# Exploring substitutions in a nanobody against an Immunity protein 40 domain

The target is an Immunity protein 40 domain-containing protein from Gammaproteobacteria.

Target sequence: MNNLLELYARCGKTLLDIGINEAALPISKIDEAINLFKKNNLLILGGDVYKKGSEGGFEFIYASWSYDSNDIQESILVARDYLEKFKEQDFYVVFVIKLLNHK

Starting nanobody (both chains are numbered sequentially): QVQLQESGGGLVQAGGSLRLSCAASGSISSNDIVTWYRQAPGKQREWVATMFNDGFINYASSVEGRFTLSRDNAKNTVYLQMNSLKPEDTAVYYCNLEQRRKQYWGQGTQVTVSS

Co-folded model of the target and the binder:
Amino acid sequence: MNNLLELYARCGKTLLDIGINEAALPISKIDEAINLFKKNNLLILGGDVYKKGSEGGFEFIYASWSYDSNDIQESILVARDYLEKFKEQDFYVVFVIKLLNHK
Amino acid sequence: QVQLQESGGGLVQAGGSLRLSCAASGSISSNDIVTWYRQAPGKQREWVATMFNDGFINYASSVEGRFTLSRDNAKNTVYLQMNSLKPEDTAVYYCNLEQRRKQYWGQGTQVTVSS
């Protein structure tokens, strides 16, 4: 089975109530997610970060990053470097990923 | 569009203090994310501290308890108070402003901590 799909089923949150047709993962699960992206030969093109408010809804914080090349290992380093600042709160991440043809 | 200028670096003895400033050419709002990074010669850039749009501040474990991030939006300025400085804090310190999904960088200010 694809452990990535299981992670999203278990930990993912829909952003439909703020008009975004994407699934977000809690910041506490990004290391697991990134390992699974690497295992599945997925390039991380960037992402967006959201905060879950006290009312249970999601809030825009206008935080995002991008990676403009084709190196999976480098894309992981860029993502980890950007996301390090969002530790220890109710932050959620929408990843933008791409499958590379040659793995 | 936004220009950032760091200042306040210099040479200081171990155990001393410095206050870094980051002045922005445009308005800083409560919605902006402000980050300090540092880079020592031959090393990768290291995250130091970030203030989020709700005023919450995260610190890297290596500086927590010694450094304090603050800002004055009326002056369009961000401050990094650095206390109990160690030689390992020697680096060029960079201010980063994230405003509406765009990032702006200062040119850096040198901090040198002698033993």

All structures and outcomes here are computed predictions, not laboratory measurements.

## Trial 1: N53D, F56Y, Q103R

With N53D and F56Y in CDR2 and Q103R in CDR3, predicted binding is much weaker. In the starting nanobody, N53 rests against target I61, F56 lies on target Q89, and Q103 grazes target S64 and Y82. The variant cannot be placed reliably, so contacts cannot explain the loss. The starting design stays.

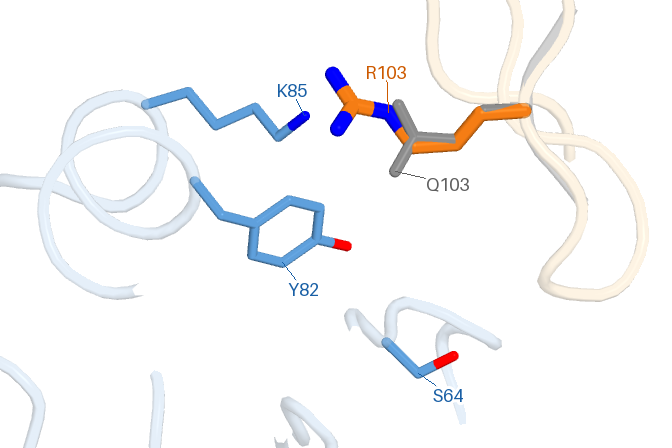
Q103R laid onto the earlier pose, with the old side chain gray, the new one orange, and target S64, Y82 and K85 blue. Here and below, any dashes link polar atoms that lie close in one sampled model; a bond that most other predictions lack is treated as absent in the text.

## Trial 2: F56K, R100G

Combining F56K in CDR2 with R100G in CDR3 makes the modelled interaction stronger. Lysine only brushes target Q89, where phenylalanine packed, and binder N58 gains a hydrogen bond to that glutamine. Removing the ring may make room for a polar partner, although R100G could also contribute despite its unchanged, faint contact with target Y62. Both substitutions carry forward.

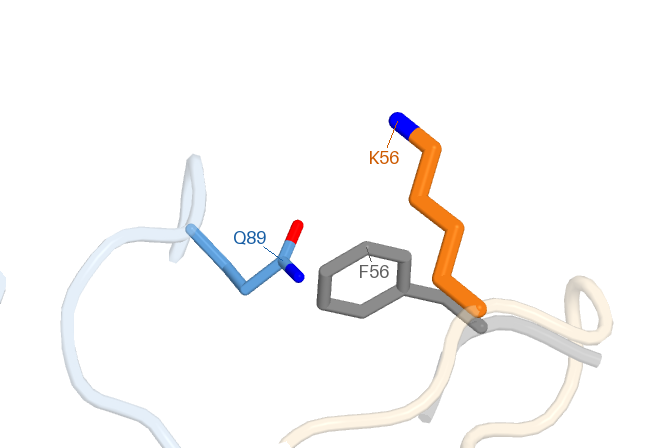
F56K beside target Q89.

## Trial 3: N53P, I57L, Q99R

Adding N53P and I57L in CDR2 and Q99R in CDR3 gives a design that is predicted to bind better. The contacts do not show why: position 53 loses its packing on target I61, L57 merely skims target Q89, and position 99 still has no lasting contact. Proline may help by stiffening the loop. This becomes the best design so far.

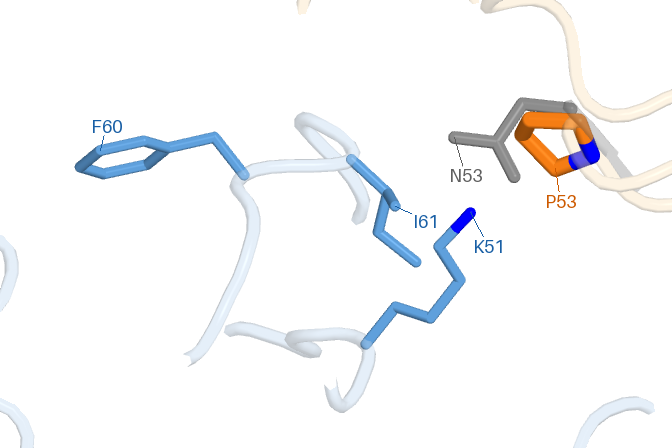
N53P with target K51, F60 and I61.

## Trial 4: T50E, D54M, Y59N

After the CDR2 substitutions T50E, D54M and Y59N, the nanobody is expected to be a much weaker binder. Beforehand, its T50 sits against target K85, while D54 and Y59 lightly touch target K51 and K87, respectively. A glutamate near lysine might seem attractive, but no dependable pose emerges, leaving the cause unclear. None is kept.

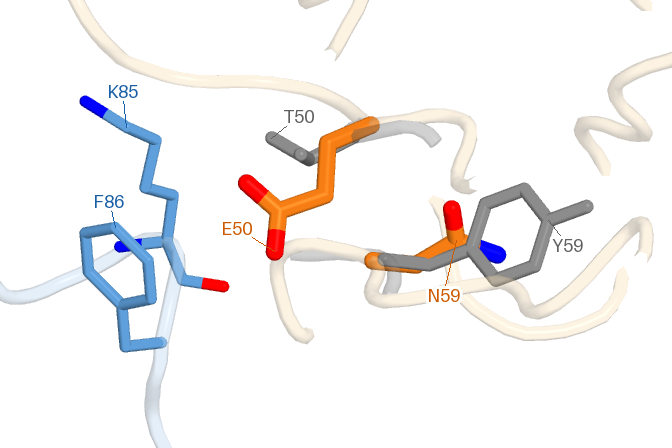
T50E and Y59N overlaid on the earlier pose, with target K85 and F86.

## Trial 5: T50A, G100W, Q103P

T50A, G100W and Q103P together make the modelled interaction much weaker and are dropped. Binder A50 still meets target K85, and W100 now packs against target Y62, while P103 loses glutamine's light touch on target S64 and Y82. These modest changes hardly account for the loss; a bulky tryptophan or a rigid proline may distort CDR3.

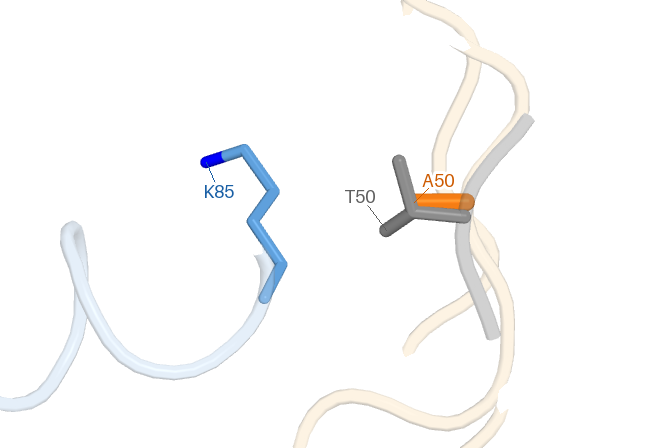
T50A next to target K85.

## Trial 6: N58Q, R101L

The variant with N58Q in CDR2 and R101L in CDR3 is predicted to bind far worse. Binder N58 hydrogen-bonds to the target backbone at K85 and K87; glutamine, perhaps too long for that geometry, keeps only the packing on target Q89. Binder R101 forms a salt bridge with target D48 and holds target Y62 through packing and a backbone hydrogen bond. Leucine gives these up and lies against target F60. Neither substitution is retained.

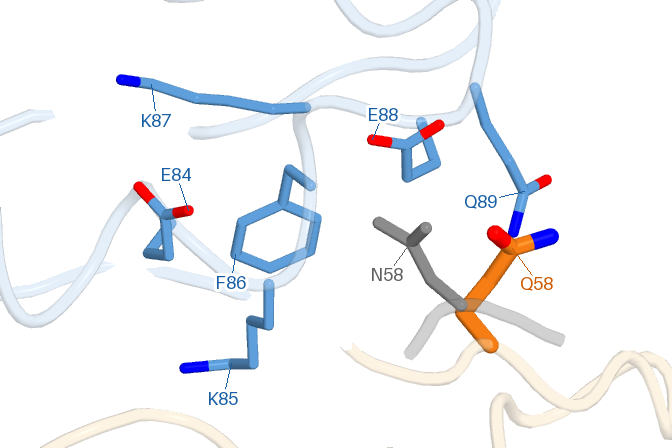
N58Q beside the target stretch from E84 to Q89.

## Trial 7: F52Y, N58F, R101L

When F52Y and N58F accompany R101L, predicted binding is far weaker, and the variant is discarded. It has no trustworthy pose, so only the old contacts offer clues. Tyrosine adds a hydroxyl where binder F52 meets the target's hydrophobic F86 and F91, phenylalanine lacks the hydrogen-bonding amide of N58, and leucine cannot form a salt bridge with target D48.

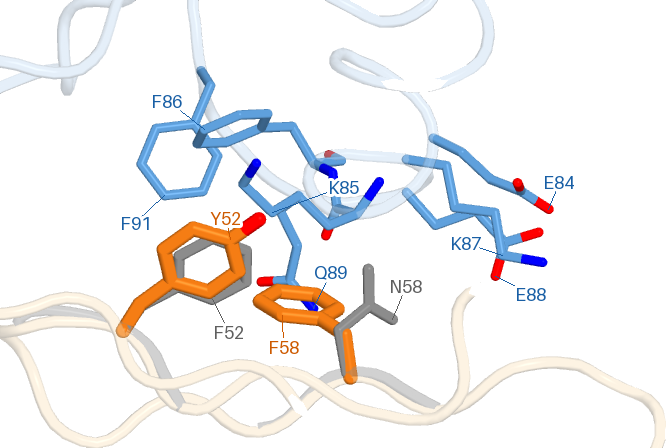
F52Y and N58F laid onto the earlier pose, with target E84 to Q89 and F91.

## Trial 8: Y59M, E98D

With Y59M in CDR2 and E98D in CDR3, the modelled interaction gets weaker. Aspartate preserves the hydrogen bond to target Y82 and the salt bridge with target K85, but loses the packing on target A63 and the bond to the target's S64 backbone, probably because it is shorter. M59 also loses a marginal contact with target K87. The best design so far stands.

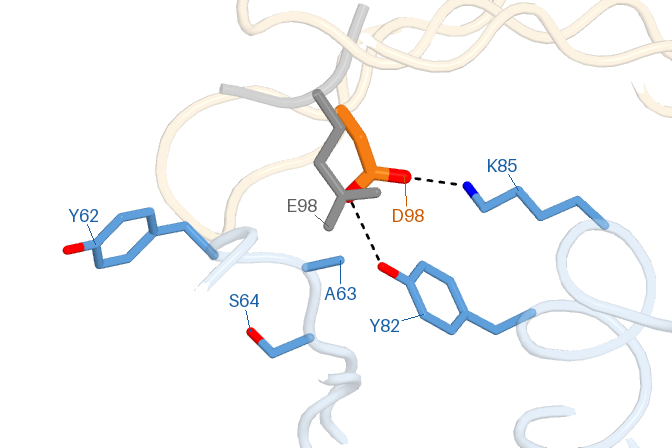
E98D among target Y62, A63, S64, Y82 and K85.

## Trial 9: F52L, G100S, R101Y

A nanobody carrying F52L, G100S and R101Y is expected to be a stronger binder. L52 keeps the contacts with target F86 and F91 and adds Q89. Y101 gives up the salt bridge to target D48, retains the backbone bond with target Y62, and extends its packing from Y62 to A63 and S64. S100 remains peripheral.

Elsewhere, binder I33 settles against target K85 and binder P53 against target I61. A closer overall fit may outweigh the lost charge pair. All three substitutions carry forward.

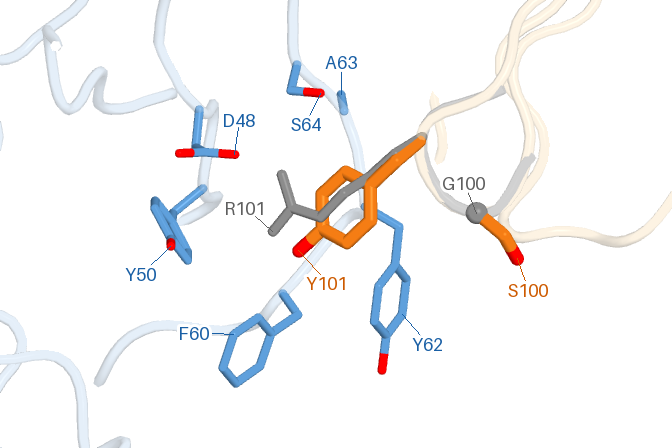
R101Y and G100S with target D48, Y50, F60 and Y62 to S64.

## Trial 10: I33V, Y101F

Pairing I33V in CDR1 with Y101F leaves predicted binding much weaker, and both are set aside. Binder I33 lies against target K85 and F86, whereas the smaller valine reaches only K85. F101 keeps the same contacts as tyrosine. The lost hydrophobic packing is a plausible cause, but the missing hydroxyl may matter too.

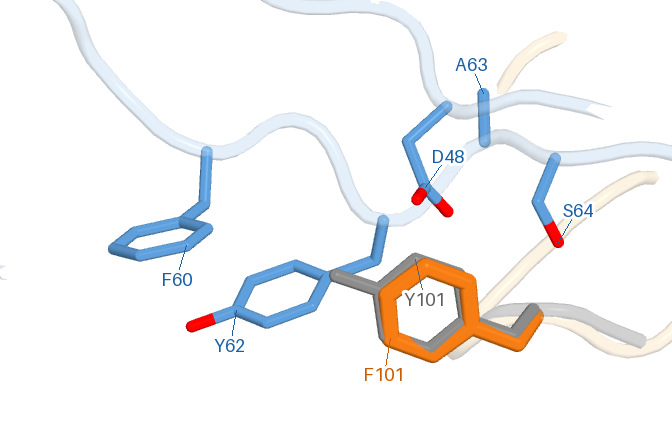
Y101F with target D48, F60 and Y62 to S64.

## Trial 11: P53Y, Y101E, Q103M

With P53Y, Y101E and Q103M, the design is predicted to bind much worse. Y53 adds contact with target K51, and M103 packs against target Y82. E101 keeps its backbone bond but loses target A63 and brings a negative charge close to target D48. Repulsion between these acids may outweigh the added packing. Nothing is adopted.

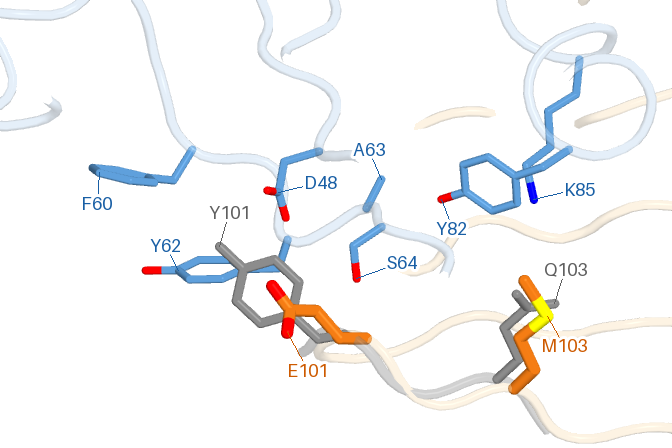
Y101E and Q103M with target residues including D48, Y62, S64 and Y82.

## Trial 12: K56N, S100T, Y101R

K56N, S100T and Y101R yield a weaker modelled interaction and are not kept. Binder positions 56 and 100 still only graze the target. R101 retains the backbone bond to target Y62 but lies against target F60 instead of the stretch from Y62 to S64, and binder P53 leaves target I61. This lost packing may explain the decline.

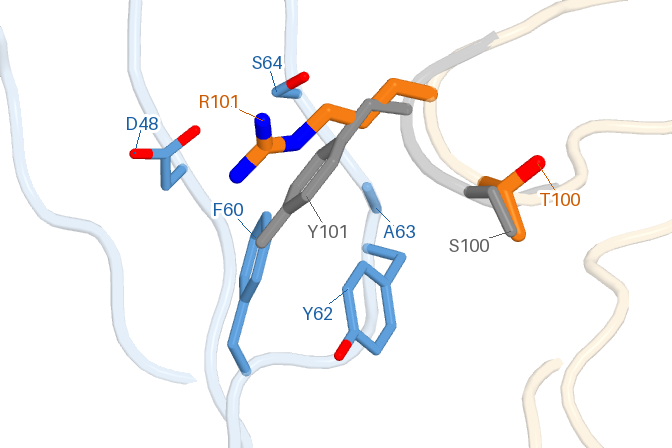
Y101R and S100T near target D48, F60 and Y62 to S64.

## Trial 13: T50S, N58T, S100D

Introducing T50S, N58T and S100D makes predicted binding weaker. S50 and D100 keep their predecessors' contacts. T58 holds the target backbone at K85 but no longer at K87, and leans on target Q89. Binder L52 loses its contact with that glutamine, and binder E98 its salt bridge to target K85, suggesting that the disturbance spreads. The best design so far is unchanged.

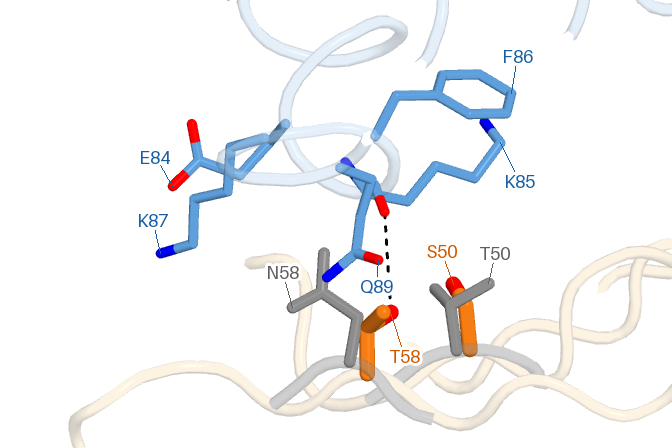
N58T and T50S with target E84 to K87 and Q89.

## Trial 14: L52M, N58P

The L52M and N58P variant is expected to be a far weaker binder and is rejected. Methionine still covers target F86 and F91, trading Q89 for K85, while binder P53 slips off target I61. P58 cannot donate a hydrogen bond, and the links to the target backbone at K85 and K87 disappear, which seems the likeliest cause.

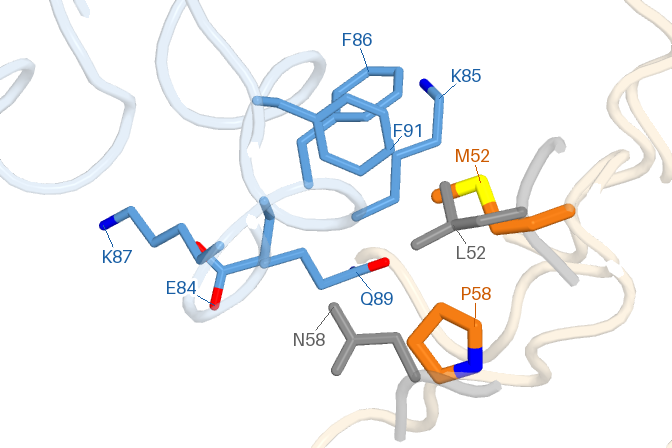
L52M and N58P with target E84 to K87, Q89 and F91.

## Trial 15: L52F, Y101R

L52F and Y101R restore two starting residues, and the result is predicted to bind worse. Arginine regains the salt bridge with target D48 but misses target A63; F52 loses target Q89, and binder P53 loses target I61. Because S100 remains, the comparison supports the L52 and Y101 pair without separating their contributions. That pair stays.

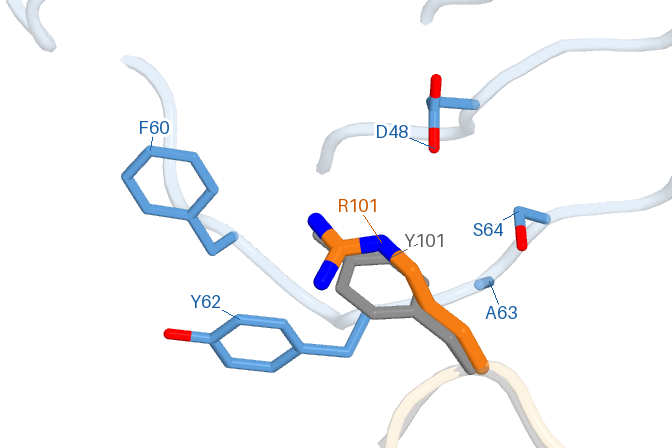
Y101R with target D48, F60 and Y62 to S64.

## Trial 16: N31F, N58L, Q103F

When N31F in CDR1 joins N58L and Q103F, the modelled interaction gets much weaker. F31, L58 and F103 pack against target Y62, Q89 and Y82, respectively. However, the hydrogen bonds from position 58 vanish, binder I33 shifts from target K85 and F86 to A63, and binder L52 loses target Q89. The new hydrophobic contacts apparently cannot compensate, and the variant is dropped.

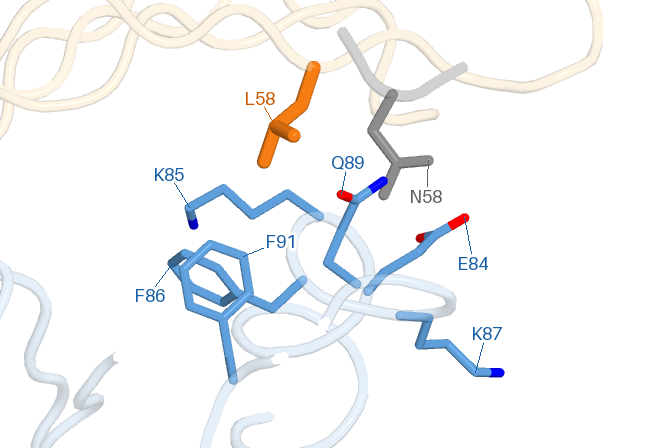
N58L beside target E84 to K87, Q89 and F91.

## Trial 17: K56Y, Y101R

With K56Y and Y101R, predicted binding is far weaker, so neither is kept. Y56 packs against target Q89, and both it and binder N58 hydrogen-bond to that residue. R101 keeps its backbone bond but again trades packing along target Y62 to S64 for F60. Trials 12 and 15 lose less with Y101R, casting suspicion on K56Y, though its contacts reveal no penalty.

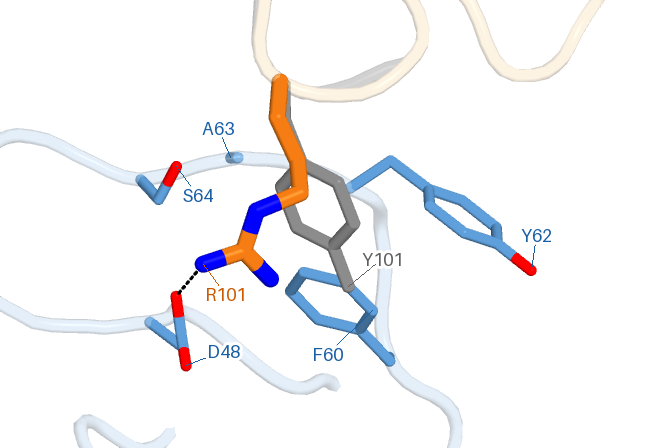
Y101R alongside target D48, F60, Y62, A63 and S64.

## The final design and what the predictions favor

The overall best is the design from trial 9, which has a confidently modelled interface and is predicted to bind far better than the start. It carries F52L, N53P, F56K, I57L, Q99R, R100S and R101Y.

Final sequence: QVQLQESGGGLVQAGGSLRLSCAASGSISSNDIVTWYRQAPGKQREWVATMLPDGKLNYASSVEGRFTLSRDNAKNTVYLQMNSLKPEDTAVYYCNLERSYKQYWGQGTQVTVSS

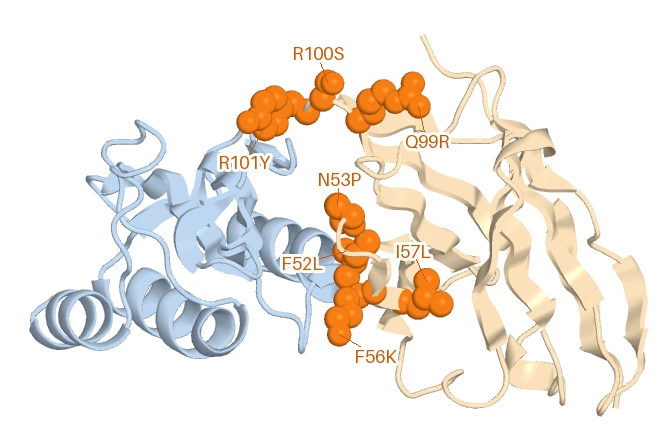
The final complex, with the target pale blue, the binder pale orange, and side chains that differ from the start as orange spheres.

The predictions favor polar side chains of just the length needed to reach this target's backbone. Asparagine at binder position 58 bonds to the main chain of target K85 and K87. Glutamate at 98 reaches that of target S64 while also engaging Y82 and K85. Every variant replacing either fares worse, although always alongside other substitutions.

Around these anchors, the predictions favor close packing: isoleucine at 33 and leucine at 52 against target F86 and its neighbors, threonine at 50 against target K85, proline at 53 against target I61, and tyrosine at 101 along target Y62 to S64. In the binder framework, R45 pairs with target D81 and W47 rests on target E84 and K85, though neither is varied.

As no trial isolates a single substitution, the cautions are inferences. The predictions argue against an acid at binder 101 near target D48, shorter side chains at 33 or 98, aromatic rings at 56, and giving up the hydrogen bonds of N58 for extra hydrophobic bulk.